# Minibinder design against a bacterial six-bladed beta-propeller

The target is a six-bladed beta-propeller from bacteria.

Target sequence: MASVHLIAWAFMLLWMGAADRVLASAWTVQLTLMRDTIEDAMIMPSALFIDQEREQYYVVDSGKNRLLSFNRQGALLNVFNAGGALKTPFDMVRTEDGMIWVVEKGRNSLTSIDLLGKKTTPHTLRSREGAVYPHRLETDGEQLFVQDSASGDIIVYDSGLREQQRFVCTECSQGFFDFKVASGKIWALDWLGKSVYVLAMSGTVEMTIRLGDEVTYPVSLALGPGGYLFVLDRHSRQVVVFDPDGAFKYRLLQQGIATGQLYYPVEILFDPWDGMCIVDEGNARVEVYQQ

Starting binder sequence: MKRKMRLLLYRFDVKIMQVKQKIAEKNVDGKEAKLELEKIVEKEAQKEVKKEDKEEGFEELKNFIESLLNSERYQEILELIS

Co-folded model of the target and the binder:
């Protein structure tokens, strides 16, 4: 009687510890995007854009006012700085017409870069409410989805920078902070309210996911395999995973400077090859994880 | 009011990015960076408040920023300057 109970408790403790460790180590680094010398190291990398057509990774190196491109094997292809004219680039996209669009926080601009024409043009965005202060940027290939720091909204522009639509968060504590456009919907994060809003393109809130005490500082989100929601926590230096119904499932990764560890990460997204990509600002690199 | 507070956070975040860049390039140390941030907070608070309301509005803004700094948003910069 007593020895059977003791064996059962010991087995449950071992099982629980082993299962947690297996889940935490399911994702391993397959690729690191970084510079190979201290003098060329990135400073505050802030964003990654995945160019599926060209099979390239574009990294925004905010602190060195440059954009870097890497091939799918992690080799550097190009460095772009607009002749030294970029001022604190923060996020970027490349639209289907080949134009590169950059949020420059040092100019408060959305800047277009025509690589073939070698022309870089900063634009001051406006909306019905006045000047726009862009933060996060997304594209559906043609349109530009801009998170406006002033309103807390997501504003959609066409290629001529004409306002087409606006997504408003009436329930947010501070407004939208990060978002992704995927599966014909918008997954938008209110970090202070610790909530994710799933929006139809009509602007209707279809679903609200309460992250709760599972997160401390949710800085970015991405949709991963199976429709699971991956939430990057900048403070805990982890990824917190929720299922498609919004229930918490597990945590990944840990704080540190070693390969696969995080230090004040800033953005998460998935590439089209099932890689979990994390822009790890504090470690001056982008890491691509595979299961 | 929410717009005004969001714009203040935006400007503060841009200044923090600039200070972090200076620290990373070793152009300032943590003590120099702390003084620069304190000056930035005072300057941004003064922009948002009329002279008559200066101390009350400054204290409200300072308390708001300190509430956010006690949250997770600014934990990194506080570590860098400590």
């Amino acid at each position: 009687m007593a020895s059977v109970h003791l064996i059962a408790w010991a087995f449950m403790l071992l099982w629980m510890g082993a299962a947690d460790r297996v889940l935490a180590s399911a994702w391993t680094v397959q690729l690191t995007l970084m510079r190979d010398t201290i003098e060329d190291a990135m400073i505050m990398p802030s964003a990654l854009f995945i160019d599926q057509e060209r099979e390239q990774y574009y990294v925004v190196d905010s602190g060195k006012n440059r954009l870097l491109s890497f091939n799918r094997q992690g080799a550097l292809l190009n460095v772009f700085n607009a002749g030294g004219a970029l001022k604190t680039p923060f996020d970027m996209v490349r639209t289907e017409d080949g134009m590169i669009w950059v949020v420059e926080k040092g100019r408060n601009s959305l800047t277009s870069i025509d690589l073939l024409g070698k022309k870089t043009t900063p634009h001051t965005l406006r909306s019905r409410e006045g000047a726009v202060y862009p933060h996060r940027l997304e594209t559906d290939g043609e349109q530009l989805f801009v998170q406006d720091s002033a309103s807390g909204d997501i504003i959609v522009y066409d290629s001529g920078l004409r306002e087409q639509q606006r997504f408003v968060c009436t329930e947010c504590s501070q407004g939208f902070f990060d978002f992704k456009v995927a599966s014909g919907k918008i997954w938008a994060l209110d970090w202070l309210g610790k909530s994710v809003y799933v929006l139809a393109m009509s602007g209707t809130v279809e679903m609200t996911i309460r992250l709760g005490d599972e997160v401390t500082y949710p800085v970015s989100l991405a949709l991963g395999p199976g429709g699971y929601l991956f939430v990057l926590d900048r403070h805990s230096r982890q990824v917190v995973v929720f299922d498609p119904d919004g229930a918490f499932k597990y945590r990944l990764l840990q704080q540190g400077i070693a390969t696969g560890q995080l230090y004040y990460p800033v953005e998460i997204l998935f590439d089209p090859w099932d890689g979990m990509c994390i822009v790890d600002e504090g470690n001056a690199r982008v890491e691509v994880y595979q299961q | 009011m929410k717009r005004k507070m969001r714009l203040l956070l935006y400007r503060f975040d841009v200044k923090i990015m600039q200070v972090k860049q200076k620290i990373a390039e070793k152009n300032v140390d943590g003590k120099e960076a702390k003084l620069e941030l304190e000056k930035i907070v005072e300057k941004e608070a003064q922009k948002e408040v009329k002279k008559e309301d200066k101390e009350e509005g400054f204290e409200e803004l300072k308390n708001f920023i300190e509430s956010l700094l006690n949250s997770e948003r600014y934990q990194e910069i506080l570590e860098l300057i400590s």

All structures and binding effects described here are computed, not measured.

1. With R11F, K39E and Q46M together, the binder is predicted to bind more tightly than the starting design. In helix 1, R11 has no stable partner, whereas F11 rests against target Y133. Positions 39 and 46, in helix 2, make no lasting contact before or after. The aromatic pairing may help, but no mutation can be credited separately. This variant becomes the working design.

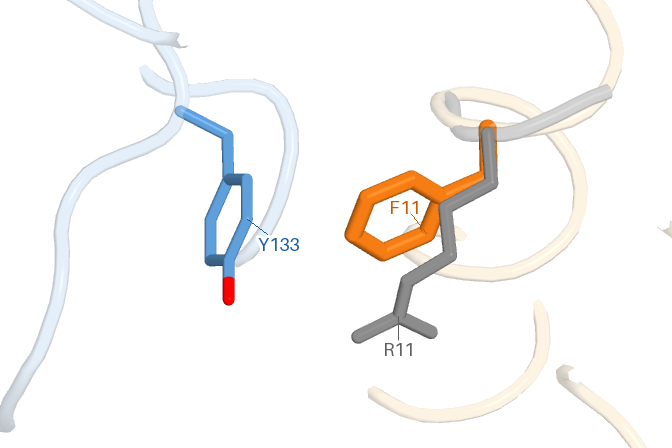
R11F beside target Y133, with the old side chain gray, the new one orange and target residues blue. These views use one predicted model apiece and draw its polar contacts as dashes; the text follows the consensus of the predictions, so the two can differ.

2. L35M leaves predicted affinity about the same. Neither leucine nor methionine at this helix 2 position engages the target in the current pose, which may be why the exchange matters little. The working design keeps L35.

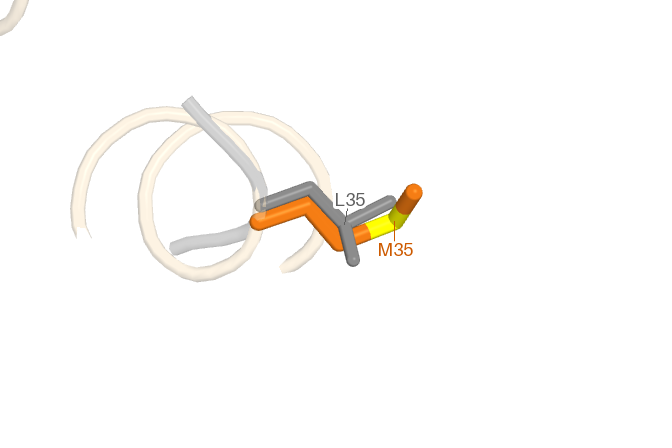
L35M, with no target residue near enough to show.

3. Predicted affinity rises with K31Y. The helix 2 lysine has no regular partner, but the tyrosine hydrogen-bonds to target E281 and the backbone of target I43. The binder also shifts, bringing its K2 and M5 against target Q174, so the gain may reflect both the new bonds and the new seating. K31Y is carried forward.

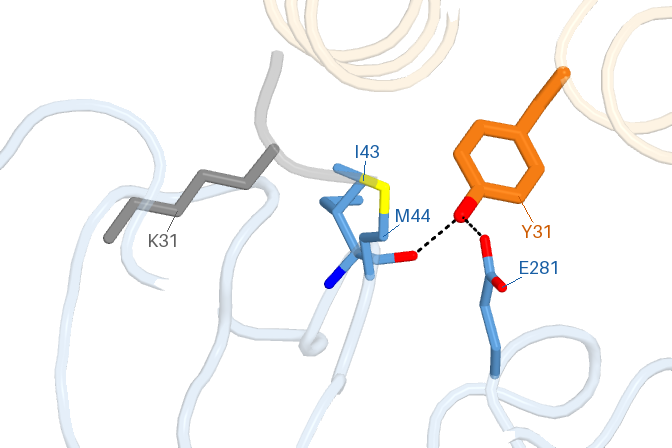
K31Y with target I43, M44 and E281, the old binder overlaid on the new pose.

4. V28A is computed to be unfavorable. Neither side chain at this loop position holds a contact with the target, although the distant binder R6 loses its hydrogen bond to the backbone of target Q174. Local contacts do not explain the result, and V28 stays.

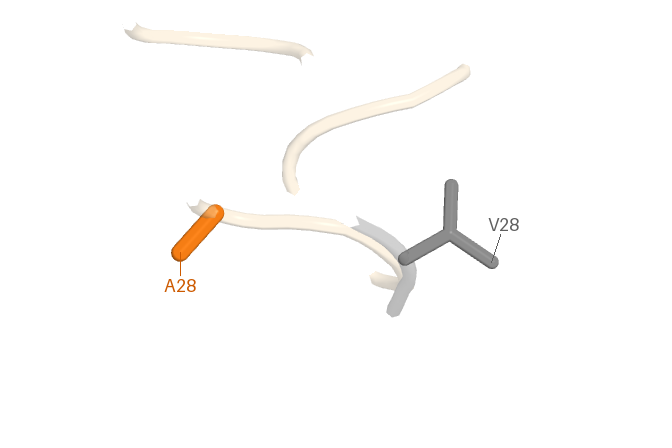
V28A, with the old binder overlaid on the new pose and no target residue in range.

5. Predicted binding is stronger with K34A. This helix 2 position makes no persistent target contact as lysine or alanine, so the interface offers no explanation. Alanine's preference for helices is one possible cause. The mutation joins the working design.

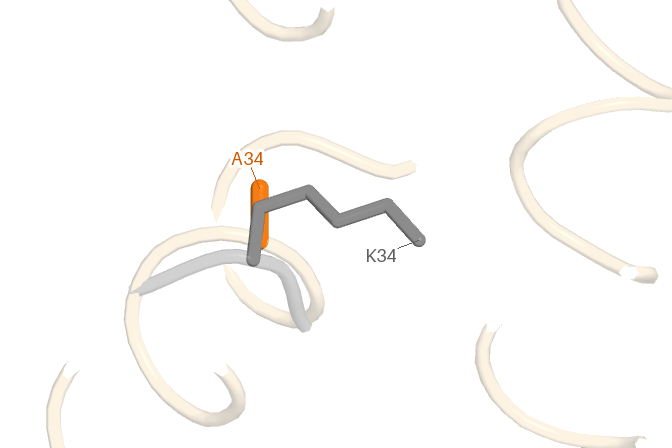
K34A, with no target residue close enough to draw.

6. The variant with R6M, Y10F and F11Y is predicted to bind more weakly. In helix 1, R6 hydrogen-bonds to the target backbone at S149, A150, S151 and Q174, while methionine only leans on Q174. Lacking a hydroxyl, F10 loses the bond to target N108, and Y11 gives up the contact with target Y133. Losing arginine's backbone bonds is a plausible cause, though the effects are not separated. None is kept.

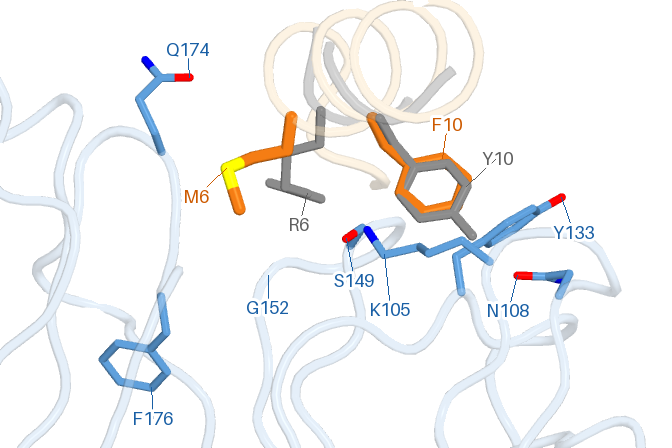
R6M and Y10F among target residues including N108, Y133, S149 and Q174.

7. Predicted affinity falls with F11V, K20L and E42R. The smaller V11 no longer reaches target Y133, and L20 stays against target M44 but forfeits lysine's salt bridge to target E281. In the working design, helix 2 now lies on a surface that helix 4 occupies in the starting design, with E42 against target W191 and Y217. R42 keeps that packing but moves its hydrogen bond from target H235 to Y217. Any of these changes could be responsible, and all are dropped.

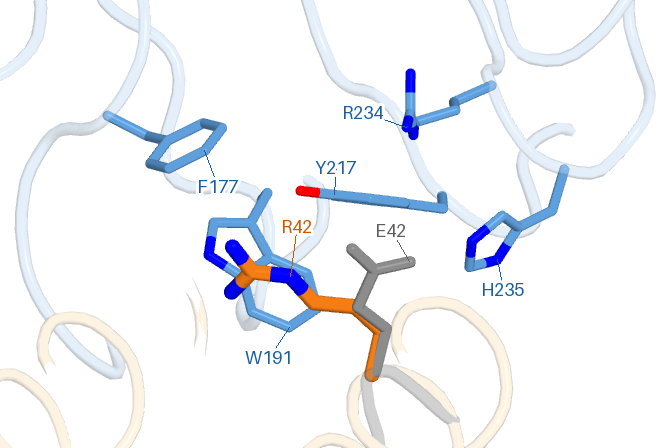
E42R with target F177, W191, Y217, R234 and H235.

8. E39D makes little difference to predicted binding. E39, in helix 2, now forms a salt bridge with target R237 and a hydrogen bond with target Y264. The shorter aspartate keeps the hydrogen bond but loses the bridge, suggesting that the bridge is dispensable. E39 remains.

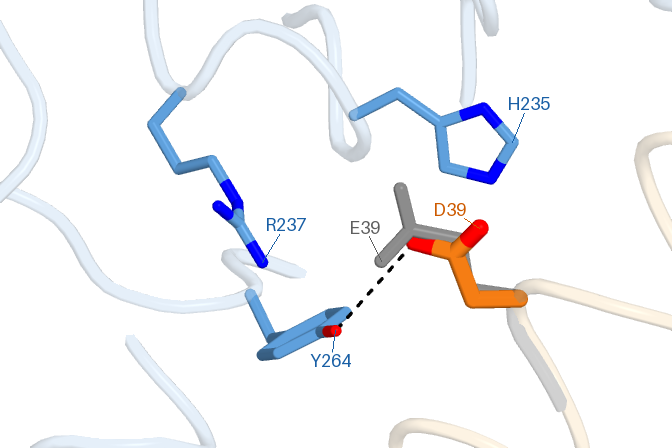
E39D beside target H235, R237 and Y264.

9. Combining M5Q, R6Y and L7I in helix 1 makes predicted binding much weaker. Q5 loses methionine's contact with target Q174, and the beta-branched I7 keeps target A150 but loses Y133. Y6 bonds to the target backbone at Q174 and G175, but not along S149 to S151. A single hydroxyl probably cannot replace arginine's spread of hydrogen-bond donors, though the other mutations may share the cost. The working design is unchanged.

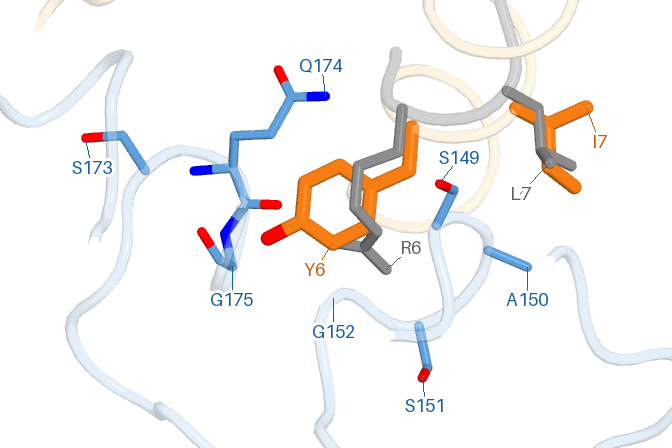
R6Y and L7I with target S149 to G152 and S173 to G175.

10. With L9K, predicted affinity decreases. The helix 1 leucine only grazes target W191 and L192, while lysine settles against W191; elsewhere, binder E32 loses its hydrogen bond to target Y263. Bringing a charge to this nonpolar patch may cost more than the closer contact returns. L9 is retained.

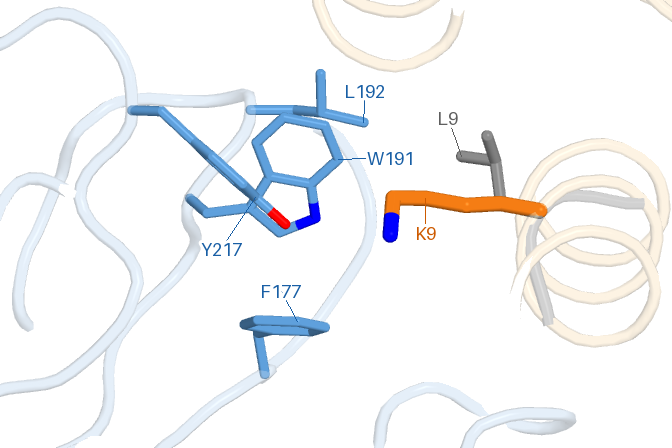
L9K near target F177, W191, L192 and Y217.

11. L7A, Y31F and E36I are together computed to be unfavorable. A7 gives up leucine's packing against target Y133 and A150. F31 cannot hydrogen-bond to target E281 and lies against target M44 instead, while position 36 only brushes target Y264 in either form. The losses at 7 and 31 are the likelier causes, and the variant is set aside.

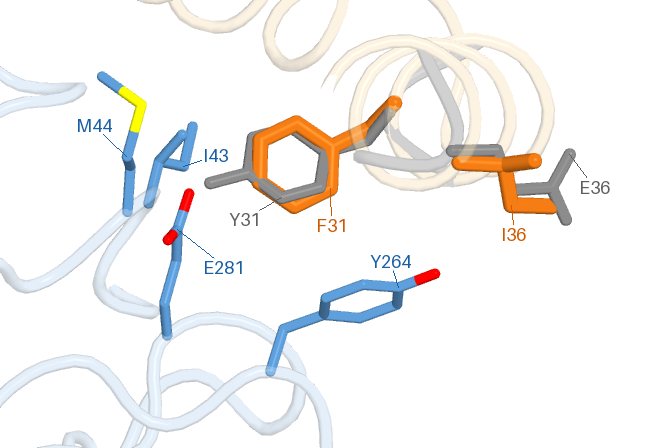
Y31F and E36I with target I43, M44, Y264 and E281.

12. Predicted affinity is essentially unchanged by L35I. In the present pose, L35 of helix 2 sits against target Y264, and isoleucine does the same. The ring appears to accept either aliphatic shape, and the working design keeps leucine.

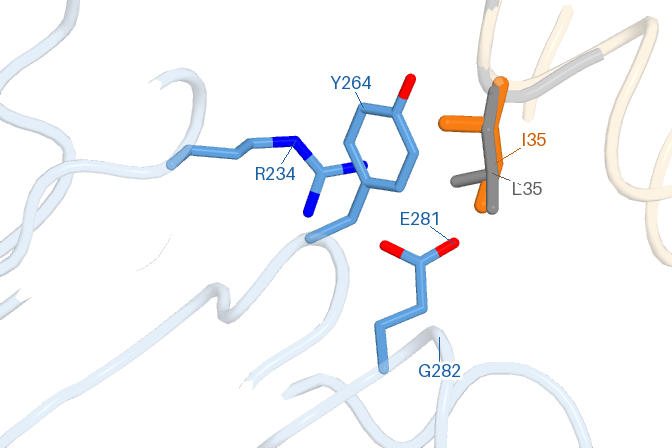
L35I with target R234, Y264, E281 and G282.

13. The Y10Q variant is predicted to bind about as tightly as the working design. Glutamine preserves this helix 1 position's packing against target Y133 and S149, but loses the contact with target K105 and the hydrogen bond to target N108. Binder F11 also parts from Y133. None of the lost contacts seems essential, but Y10 stays.

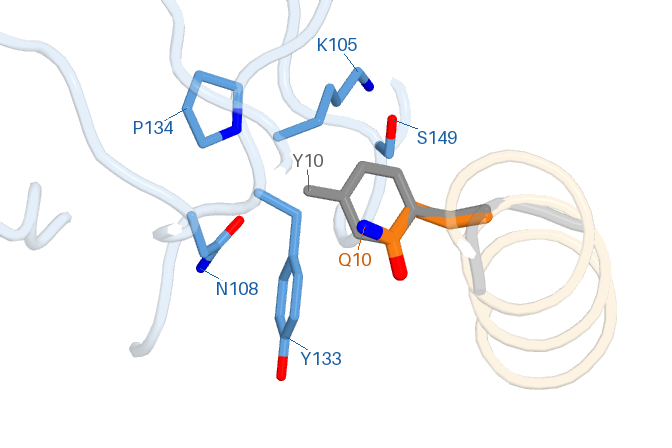
Y10Q among target K105, N108, Y133, P134 and S149.

14. M17L is computed to be roughly neutral. The helix 1 methionine touches target M44, T88 and F90, whereas leucine touches target M44 and K105. A nonpolar side chain that covers M44 may be enough here. The mutation is not adopted.

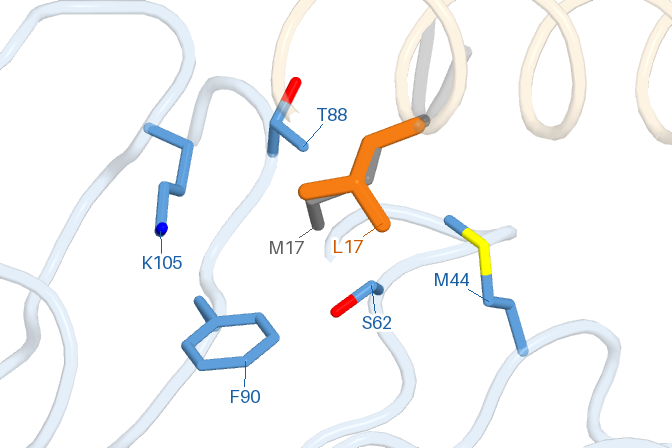
M17L with target M44, S62, T88, F90 and K105.

15. On its own, L7A lowers predicted affinity. Leucine spans target Y133 and A150, while alanine scarcely reaches Y133, and binder E32 also loses its bond to target Y263. This isolates one mutation from variant 11 and suggests that nonpolar bulk matters at position 7, leaving the cost of Y31F unresolved. L7 is kept.

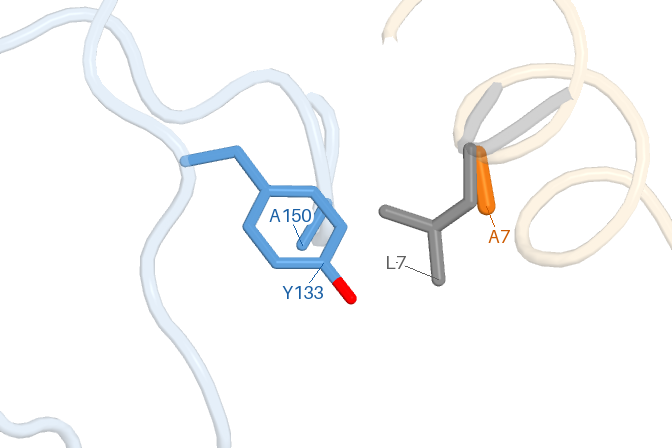
L7A beside target Y133 and A150.

16. Predicted binding is weaker with M17R, K20Q and L35Y. Q20 loses the salt bridge to target E281, which instead pairs with R17 and accepts a hydrogen bond from Y35. R17 lies near the positive target R234, as K20 does in the working design. Further along helix 1, R6 and Y10 lose their bonds to target S149 and N108, respectively. Rearranging the partners of E281 may unsettle that helix, but no single mutation can be blamed. None is carried forward.

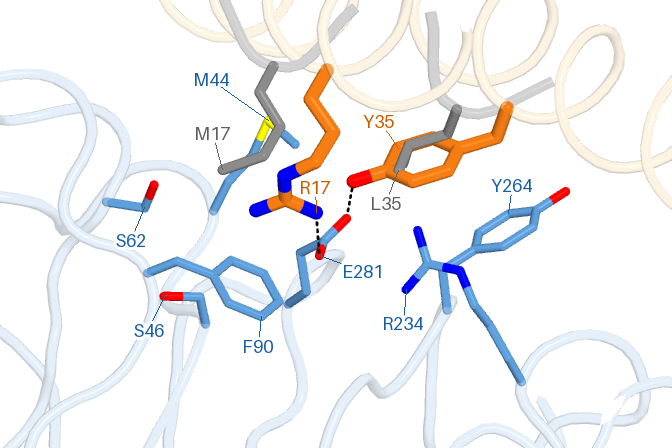
M17R and L35Y with target residues including M44, F90, R234, Y264 and E281.

17. Predicted affinity falls sharply with A45L. The helix 2 alanine sits at the very edge of target W191 and L192, and leucine finds no stable contact there. Binder E42 comes away from W191, and binder R6 loses its hold on target G152 and its bond to target S149. The larger side chain probably does not fit and displaces its neighbors. A45 stays.

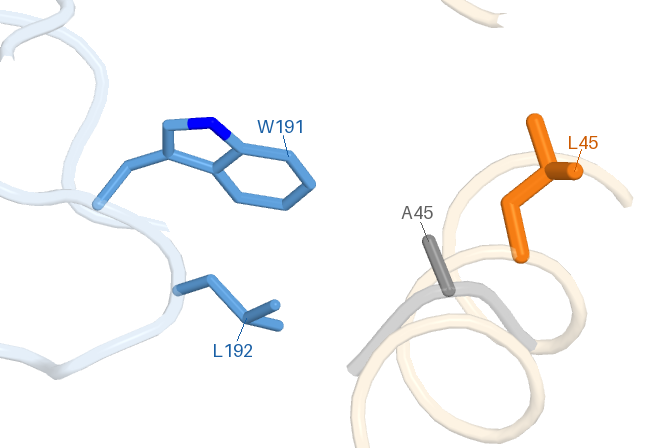
A45L beside target W191 and L192.

The best design overall is variant 5, which carries R11F, K31Y, K34A, K39E and Q46M. It is predicted to bind much more tightly than the starting design, and its interface is modelled with confidence.

Final binder sequence: MKRKMRLLLYFFDVKIMQVKQKIAEKNVDGYEAALELEEIVEKEAMKEVKKEDKEEGFEELKNFIESLLNSERYQEILELIS

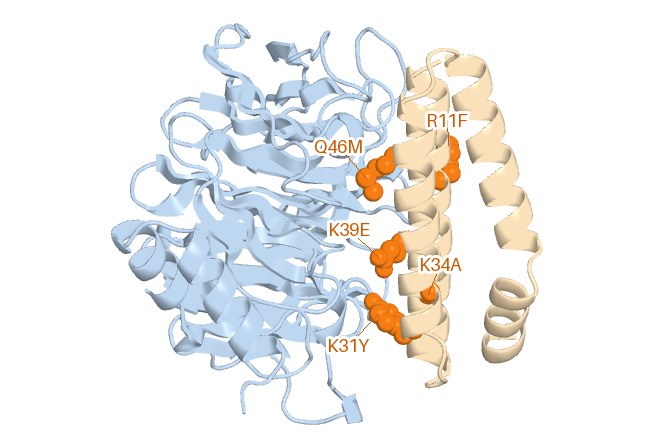
The final complex, with the target pale blue, the binder pale orange and side chains that differ from the start as orange spheres.

The predictions favor a binder that meets this target with helices 1 and 2. On helix 1, they favor leucine at 7, against target Y133 and A150. They also appear to favor arginine at 6, bonding to the target backbone at S149 to S151 and Q174, and lysine at 20, paired with target E281, although both are changed only alongside other mutations. Position 10 accepts tyrosine or glutamine, and position 17 methionine or leucine. Binder F11 adds aromatic packing of uncertain individual value.

On helix 2, the predictions favor tyrosine at 31, hydrogen-bonded to target E281, and alanine at 34, outside the contacts. Position 35 takes leucine or isoleucine against target Y264, and position 39 takes either acidic residue. Binder E42 and M46 cover the surface around target W191, though neither is tested alone.

The predictions argue most strongly against bulk at binder position 45 and the combined replacement of M5, R6 and L7. They also disfavor lysine at 9, next to target W191, and trimming L7 or the loop residue V28 to alanine.